The starting design is an 88-residue minibinder with a largely helical fold, set against the strands and a neighbouring helix of a type III secretion system protein from Enterobacterales.

Target sequence: MDMDLVVVRNLQLFFRFAELPYTEVKPCMEWRIGQRAVFVEVHQQRILLTTGRLNPQANLEELRTLQQRWRLERFYGIPQRIYLLSTGIMVSCSPHTASGAEFWYQIYKQQYALLKTLEGEWS

Starting binder: NIRRILRLVIDFIRQDDDFFGPNSDFISFNLYFRLALYAAEDDEELREAFEEFLNILSKAKTPREYDEIYEERKEEFAEKAERIIRRR

Folding the sequences together gives this model.
């Protein structure tokens, strides 16, 4: 993939904001940091940003809970898809093409905050 | 009315074609999922069909793989759900 330089630079800045371990920018990137998974995927100069809570025992009731707690305004108008992978619960979105690293970081923080609500009544 | 809810869910599934694209600015994936779970509470056969679909999807290891399985298998689920509705 011939990735736009602006996208590459925003990804590098996002990794710094999110304190993600260094990786070469490429079309599909993933990190596992404790119980947190992060996936960043690039397609036609747009990113798919995913934060997950790793728990192979995650179930449909937990999924239902997060889908009831989800609110569009908490994500600055960017719809989130909430679903299960074999490794845990994931929250994904594709921020608009005019967005950059700071906006992606704000969304990333909200994705993780939502997932953390499964660990307690608050957060 | 459960039949109207399921019709909306089925229609959404058939048109929902991309996690990435502008067409996915449809707010509906989370709304559709909640409506489907609501509908499944009242119908054991539909619940089993939905759980089977979700189980297949949950075998994915990445968001990209999930999207691929969803696109591959969504029509199968939609047809099964529609048959269940017609029998009601």
């Amino acid at each position: 993939m011939d990735m736009d330089l602006v996208v590459v630079r925003n990804l590098q800045l996002f990794f710094r904001f999110a304190e993600l371990p260094y990786t070469e920018v490429k079309p599909c990137m993933e990190w596992r940091i404790g119980q947190r998974a992060v996936f960043v995927e690039v397609h036609q100069q747009r990113i798919l940003l995913t934060t997950g809570r790793l728990n192979p025992q995650a179930n449909l009731e937990e999924l239902r809970t997060l889908q009831q707690r989800w609110r569009l305004e908490r994500f600055y108008g960017i719809p989130q898809r909430i679903y299960l992978l074999s490794t845990g619960i994931m929250v994904s979105c594709s921020p608009h093409t005019a967005s950059g690293a700071e906006f992606w970081y704000q969304i990333y923080k909200q994705q993780y905050a939502l997932l953390k609500t499964l660990e307690g009544e608050w957060s | 009315n459960i039949r109207r809810i399921l019709r909306l869910v089925i229609d959404f599934i058939r048109q929902d074609d991309d996690f990435f694209g502008p067409n996915s600015d449809f707010i509906s994936f989370n709304l559709y999922f909640r409506l489907a779970l609501y509908a499944a509470e009242d119908d054991e056969e539909l619940r089993e069909a939905f759980e089977e679909f979700l189980n297949i999807l949950s075998k994915a290891k990445t968001p990209r793989e999930y999207d691929e399985i969803y696109e591959e298998r969504k029509e199968e689920f939609a047809e099964k759900a529609e048959r269940i509705i017609r029998r009601r």

The binder's first long loop lays Phe19 on target Arg81 and Phe20 on target Leu48, while Asp16 forms a salt bridge with that arginine. From helix 2, binder Asn30 hydrogen-bonds to the backbone of target Gln80, and binder Glu41 pairs with target Arg64. Binder Ser58 and Ala60 make backbone hydrogen bonds with target Ser86, and helix 4 rests on target Phe39, Tyr83 and Leu85.

All structures and binding outcomes here are computational estimates, and none has been measured. Mutations are always in the binder.

Round 1 makes Ser24→Asp and Leu37→Lys, and predicted binding is about the same. Ser24 only grazes target Arg81, and the aspartate finds no lasting partner. Lys37 reaches target Arg64, which the leucine does not, but brings like charges together, so repulsion may offset the added packing. Neither mutation is kept.

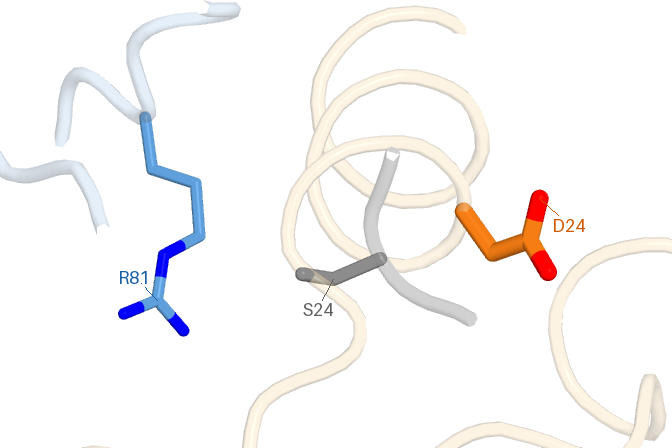
Ser24→Asp near target Arg81, with the old side chain in gray, the new one in orange and target residues in blue. Throughout, dashed lines are the polar contacts of just the one model drawn; the text follows the consensus of the predictions, so the two can differ.

Round 2, Phe19→Trp with Phe29→Ile, also leaves predicted binding essentially unchanged. Trp19 still lies against target Arg81 and adds a backbone hydrogen bond to it, while the shorter Ile29 loses hold of that arginine. A gain and a loss may cancel, and the starting design stays.

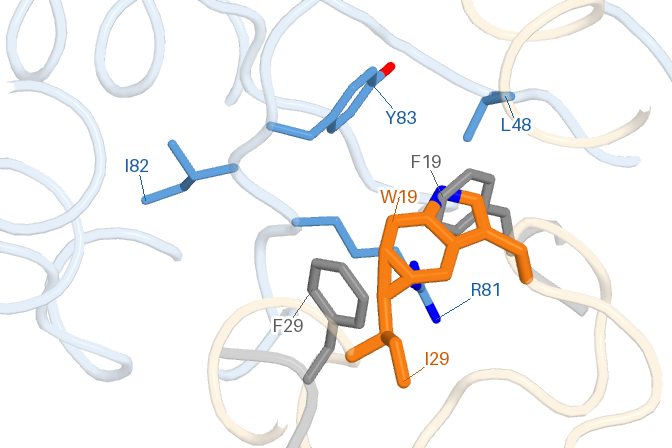
Phe19→Trp and Phe29→Ile with target Leu48, Arg81, Ile82 and Tyr83.

In round 3, Phe33→Met and Arg34→Leu together are predicted to improve binding. Both sit in helix 2. Met33 gives up the phenylalanine's packing on target Leu63 and merely brushes target Gln67, while Leu34 keeps the arginine's contact with target Gln68. These thinner contacts do not explain the gain, though removing a positive charge near target Arg64 might help. Both are carried forward.

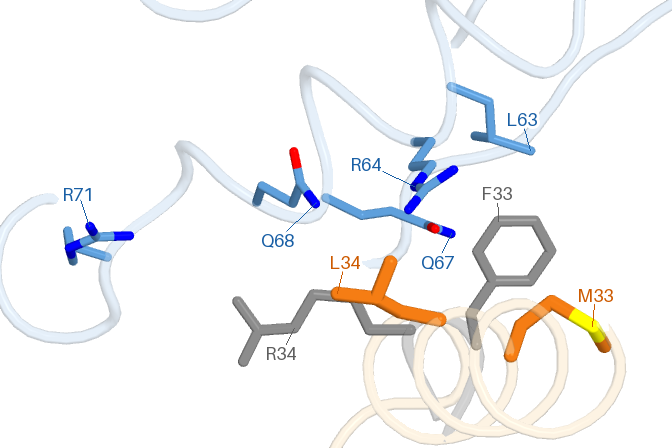
Phe33→Met and Arg34→Leu with target Leu63, Arg64, Gln67 and Gln68.

Round 4 tries Phe19→Leu and Phe20→Trp, which perform on a par with the best design so far in silico. In that design Phe19 covers target Leu48, Arg81 and Tyr83, whereas Leu19 reaches only the arginine. Trp20 stays on target Glu41 and Leu48, leaves His43 and gains a backbone hydrogen bond to target Ser94. The loop seems to accept different hydrophobic shapes, and the pair is set aside.

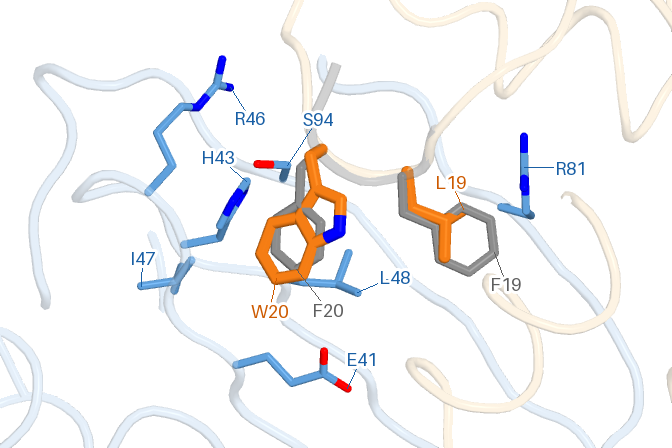
Phe19→Leu and Phe20→Trp with target Glu41, His43, Leu48, Arg81 and Ser94.

Round 5 combines Tyr38→Phe and Ala60→Leu, and the variant is predicted to bind much more weakly. Phe38 still touches target Arg64 but lacks the hydroxyl that bonds to target Gln68. Binder Leu60 keeps the backbone bonds to target Ser86, yet the salt bridges from binder Asp16 and Arg64 disappear, while binder Asp67 forms one with target Arg81. A bulkier residue in this loop may disturb the seating, though either mutation could be responsible. Both are dropped.

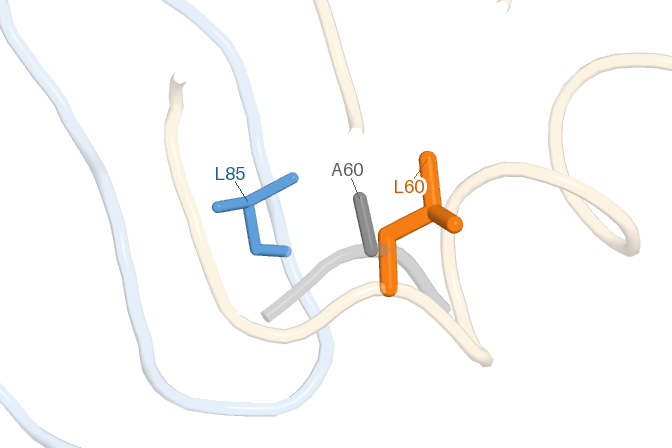
Ala60→Leu beside target Leu85.

With Phe29→Gln and Leu57→Trp, round 6 underperforms in silico. Gln29 packs against target Arg81 and hydrogen-bonds to it, where the phenylalanine in the best design so far makes only slight contact. In helix 3, Trp57 skims target Leu84 and Leu85, little more than the leucine does. The contacts offer no clear reason for the decline, and the pair is discarded.

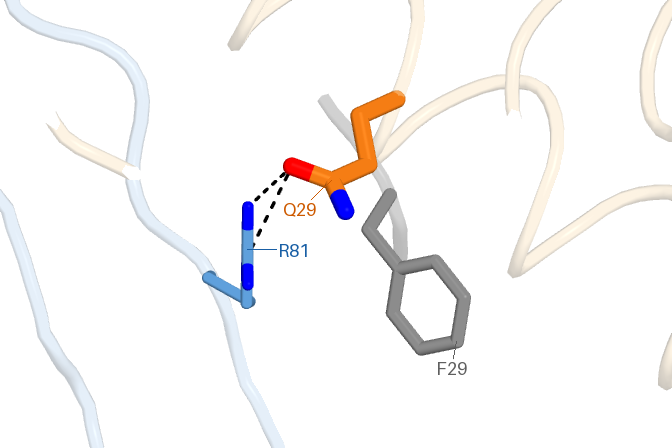
Phe29→Gln beside target Arg81.

Round 7 brings Asp25→Leu and Ala60→Val, which are predicted to impair binding severely. Loop position 25 has no stable target contact either way. Val60 preserves the backbone bonds to target Ser86, but the binder shifts and its Leu54 comes off target Leu60. A second large loss involving position 60 suggests there is little room there. Neither mutation stays.

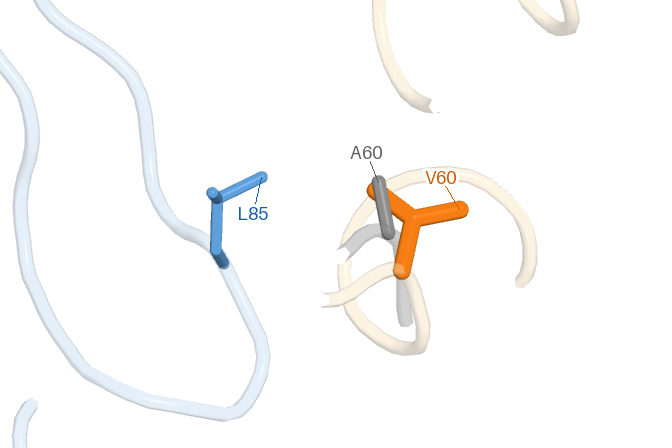
Ala60→Val beside target Leu85.

For Leu34→Thr and Tyr38→Trp in round 8, predicted binding barely moves. Thr34 meets target Gln68 as the leucine does, while Trp38 loses both the packing on target Arg64 and the hydrogen bond to target Gln68. That bond therefore looks dispensable, which points further toward position 60 in round 5. The best design so far stands.

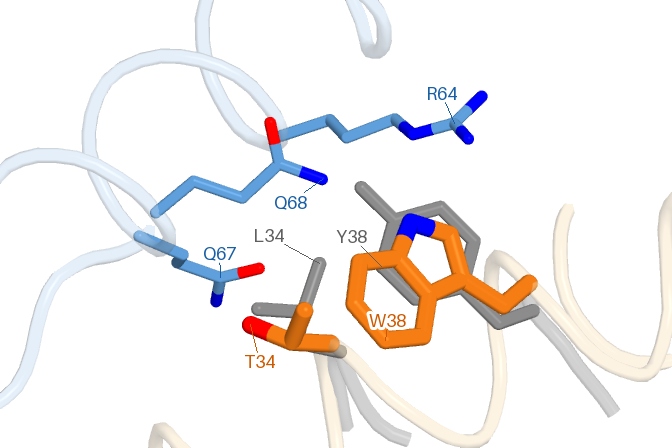
Leu34→Thr and Tyr38→Trp with target Arg64, Gln67 and Gln68.

Round 9 introduces Ser58→Ala and Lys61→Ser, with no appreciable effect on predicted binding. At the end of helix 3, Ala58 retains the packing on target Leu84 and the bond to target Ser86, which runs between backbones and needs no serine hydroxyl. Loop position 61 stays at the fringe of target Phe39, Leu85 and Ser86. The pair is not adopted.

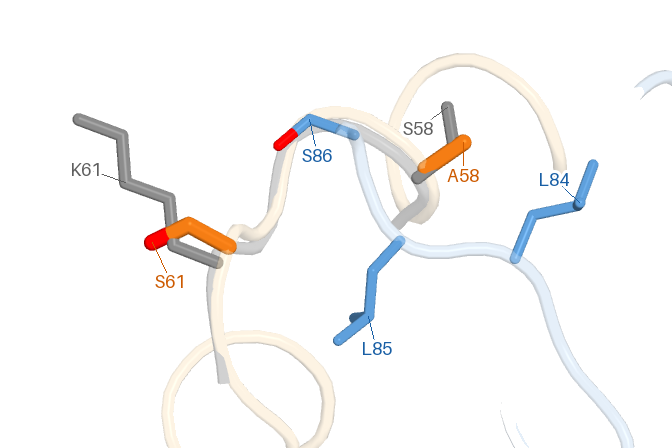
Ser58→Ala and Lys61→Ser with target Leu84, Leu85 and Ser86.

Pro22→Phe, alone in round 10, is predicted to bind about as tightly as the best design so far. Both residues only just reach target Arg46 from the loop, so the ring apparently finds little surface to bury. Pro22 stays.

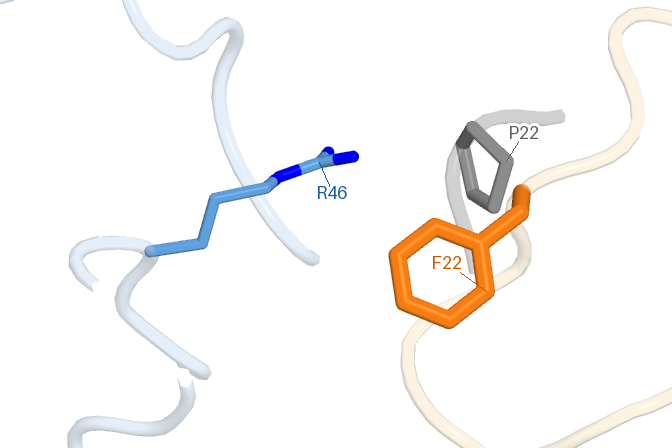
Pro22→Phe near target Arg46.

Round 11 makes Leu37→Phe, which is predicted to boost binding. The leucine has no persistent contact, but the longer phenylalanine reaches from helix 2 to target Leu60 and Arg64, and binder Phe26 also settles against target Gln80. An aromatic ring can cover a leucine and the flank of an arginine without the repulsion that Lys37 brings, a likely reason for the gain. Phe37 is carried forward.

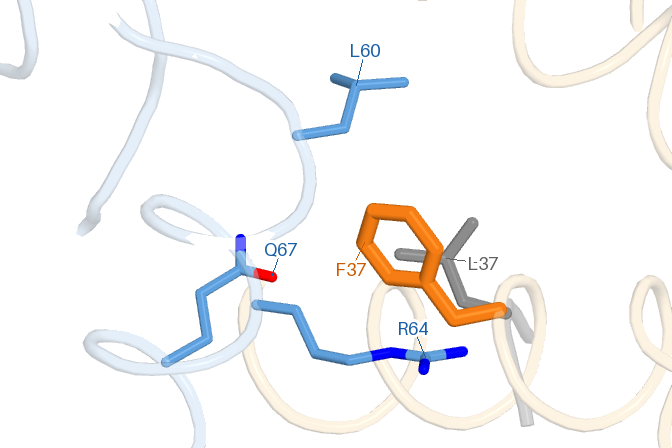
Leu37→Phe with target Leu60, Arg64 and Gln67.

In round 12, Phe19→Trp and Ala60→Val make predicted binding far weaker. Trp19 spreads from target Arg81 onto Leu48 and Tyr83, but Val60 loses the backbone bonds to target Ser86 and hardly touches it or Leu85. Since Trp19 is tolerated in round 2, the valine is the likelier cause, perhaps by holding the two backbones apart. Both are dropped.

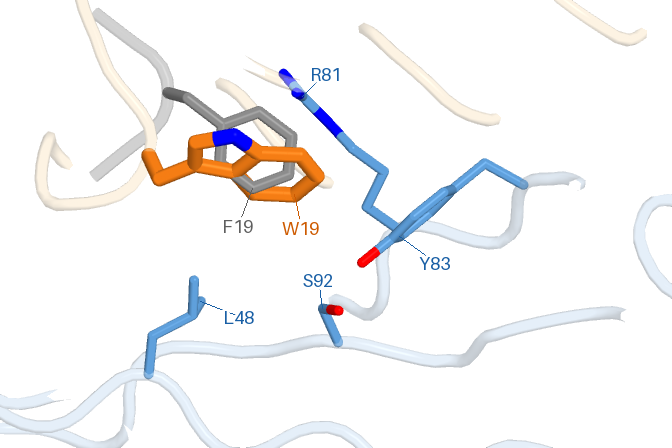
Phe19→Trp with target Leu48, Arg81, Tyr83 and Ser92.

Round 13 pairs Phe29→Tyr with Tyr66→Trp and outperforms the best design so far in silico. Tyr29 lies on target Arg81 as the phenylalanine does. In helix 4, Trp66 keeps target Tyr83 and Leu85 and extends to Arg81, while binder Phe20 and Phe26 gain contacts around target Arg46 to Leu48. The broad indole suits an arginine's flat, charged end, though the credit cannot be split between the mutations. Both are kept.

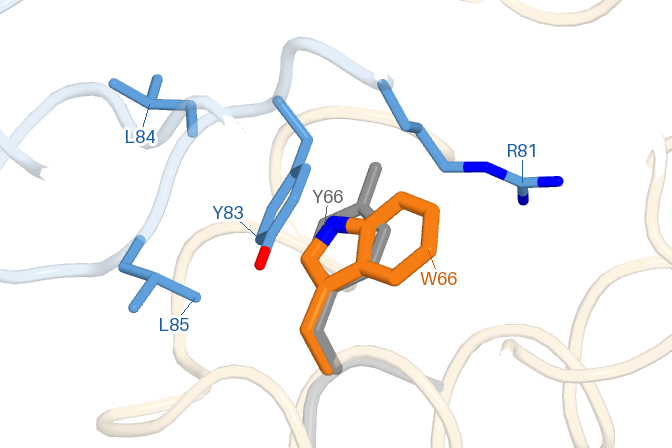
Tyr66→Trp with target Arg81, Tyr83, Leu84 and Leu85.

Phe19→Tyr in round 14 makes little difference to predicted binding. The phenylalanine touches target Leu48, Arg81, Tyr83 and Ser92, and the tyrosine retains only Leu48. Its hydroxyl gains no hydrogen bond, and the lost contacts seem to cost little. Phe19 remains.

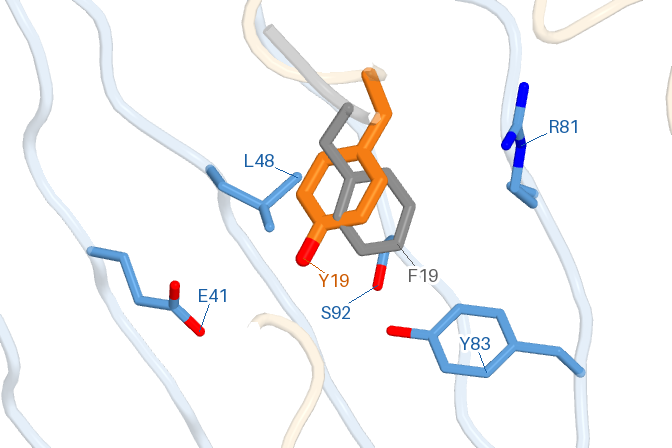
Phe19→Tyr with target Glu41, Leu48, Arg81, Tyr83 and Ser92.

Round 15 makes Asn23→Asp and Ser58→Lys, and predicted binding is stronger. Loop position 23 stays clear of the target. Lys58 keeps the packing on target Leu84 and the backbone bond to target Ser86, and adds a hydrogen bond to the backbone of target Ala58. Its reach is a plausible source of the gain, although Asp23 may contribute indirectly. Both are carried forward.

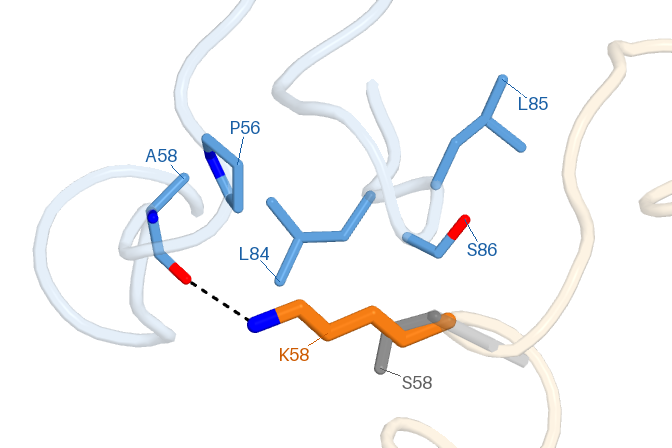
Ser58→Lys with target Pro56, Ala58, Leu84, Leu85 and Ser86.

In round 16, Phe26→Tyr and Asn30→Lys are predicted to diminish binding sharply. Phe26 has no consistent contact in the best design so far, but Asn30 nestles against target Gln67 and Ile82 and bonds to the backbone of target Gln80 and Ile82. The variant cannot be placed reliably, so its contacts are unknown. Lysine probably cannot replace an amide that both donates and accepts hydrogen bonds. The pair is discarded.

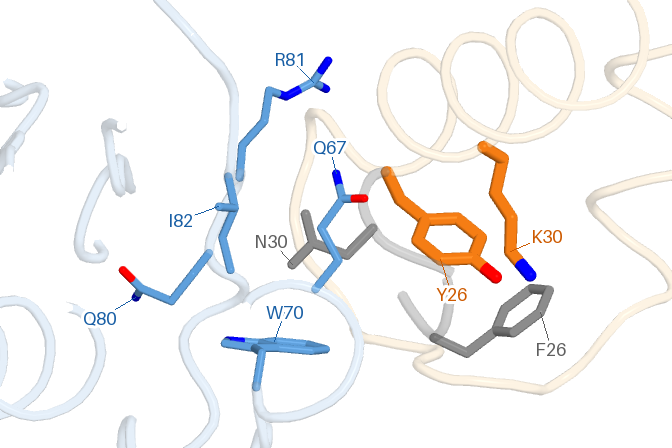
Phe26→Tyr and Asn30→Lys laid onto the earlier design's pose, with target Gln67, Trp70, Gln80, Arg81 and Ile82.

Round 17, Phe20→Trp with Asn30→Lys, is predicted to bind far more weakly. Phe20 lies on target His43 and Leu48 beforehand, but the variant again has no trustworthy placement. Trp20 is tolerated in round 4, so the shared Lys30 is the main suspect, perhaps too long for the site and repelled by target Arg81. Neither mutation is kept.

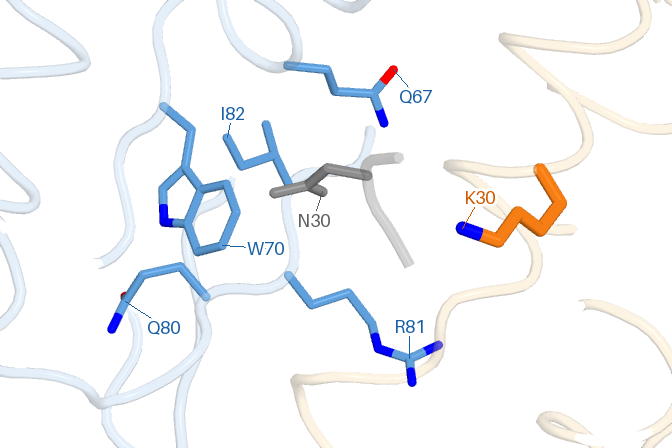
Asn30→Lys laid onto the earlier design's pose, with target Gln67, Trp70, Gln80, Arg81 and Ile82.

The best design overall comes from round 15 and carries Asn23→Asp, Phe29→Tyr, Phe33→Met, Arg34→Leu, Leu37→Phe, Ser58→Lys and Tyr66→Trp. It is predicted to bind much more tightly than the start, with a confidently modelled interface.

Final binder: NIRRILRLVIDFIRQDDDFFGPDSDFISYNLYMLLAFYAAEDDEELREAFEEFLNILKKAKTPREWDEIYEERKEEFAEKAERIIRRR

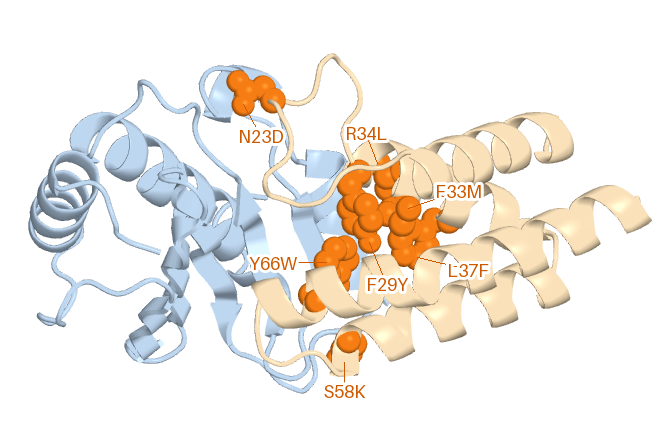
The whole final complex, with the target in pale blue, the binder in pale orange and side chains that differ from the start as orange spheres.

On this target, the predictions favor a binder that grips exposed backbone at two sites: binder Asn30 bonds to target Gln80 and Ile82, and binder residues 58 and 60 bond to target Ser86. They favor keeping that asparagine, a small alanine at 60 and, more tentatively, a lysine at 58.

Around these anchors they favor aromatic cover, with binder Phe37 on target Leu60 and Arg64, and binder Tyr29 and Trp66 around target Arg81. Acidic binder residues at 16 and 41 pair with the target's two arginines, and binder Arg64 with target Glu41, though these positions are never varied. Binder positions 19 and 20 accept several large, mostly hydrophobic side chains, while substitutions at 22, 24 and 61 bring no predicted gain. The changes to avoid are lysine at 30 and valine or leucine at 60, which accompany every large predicted loss, although each is tested only alongside another mutation.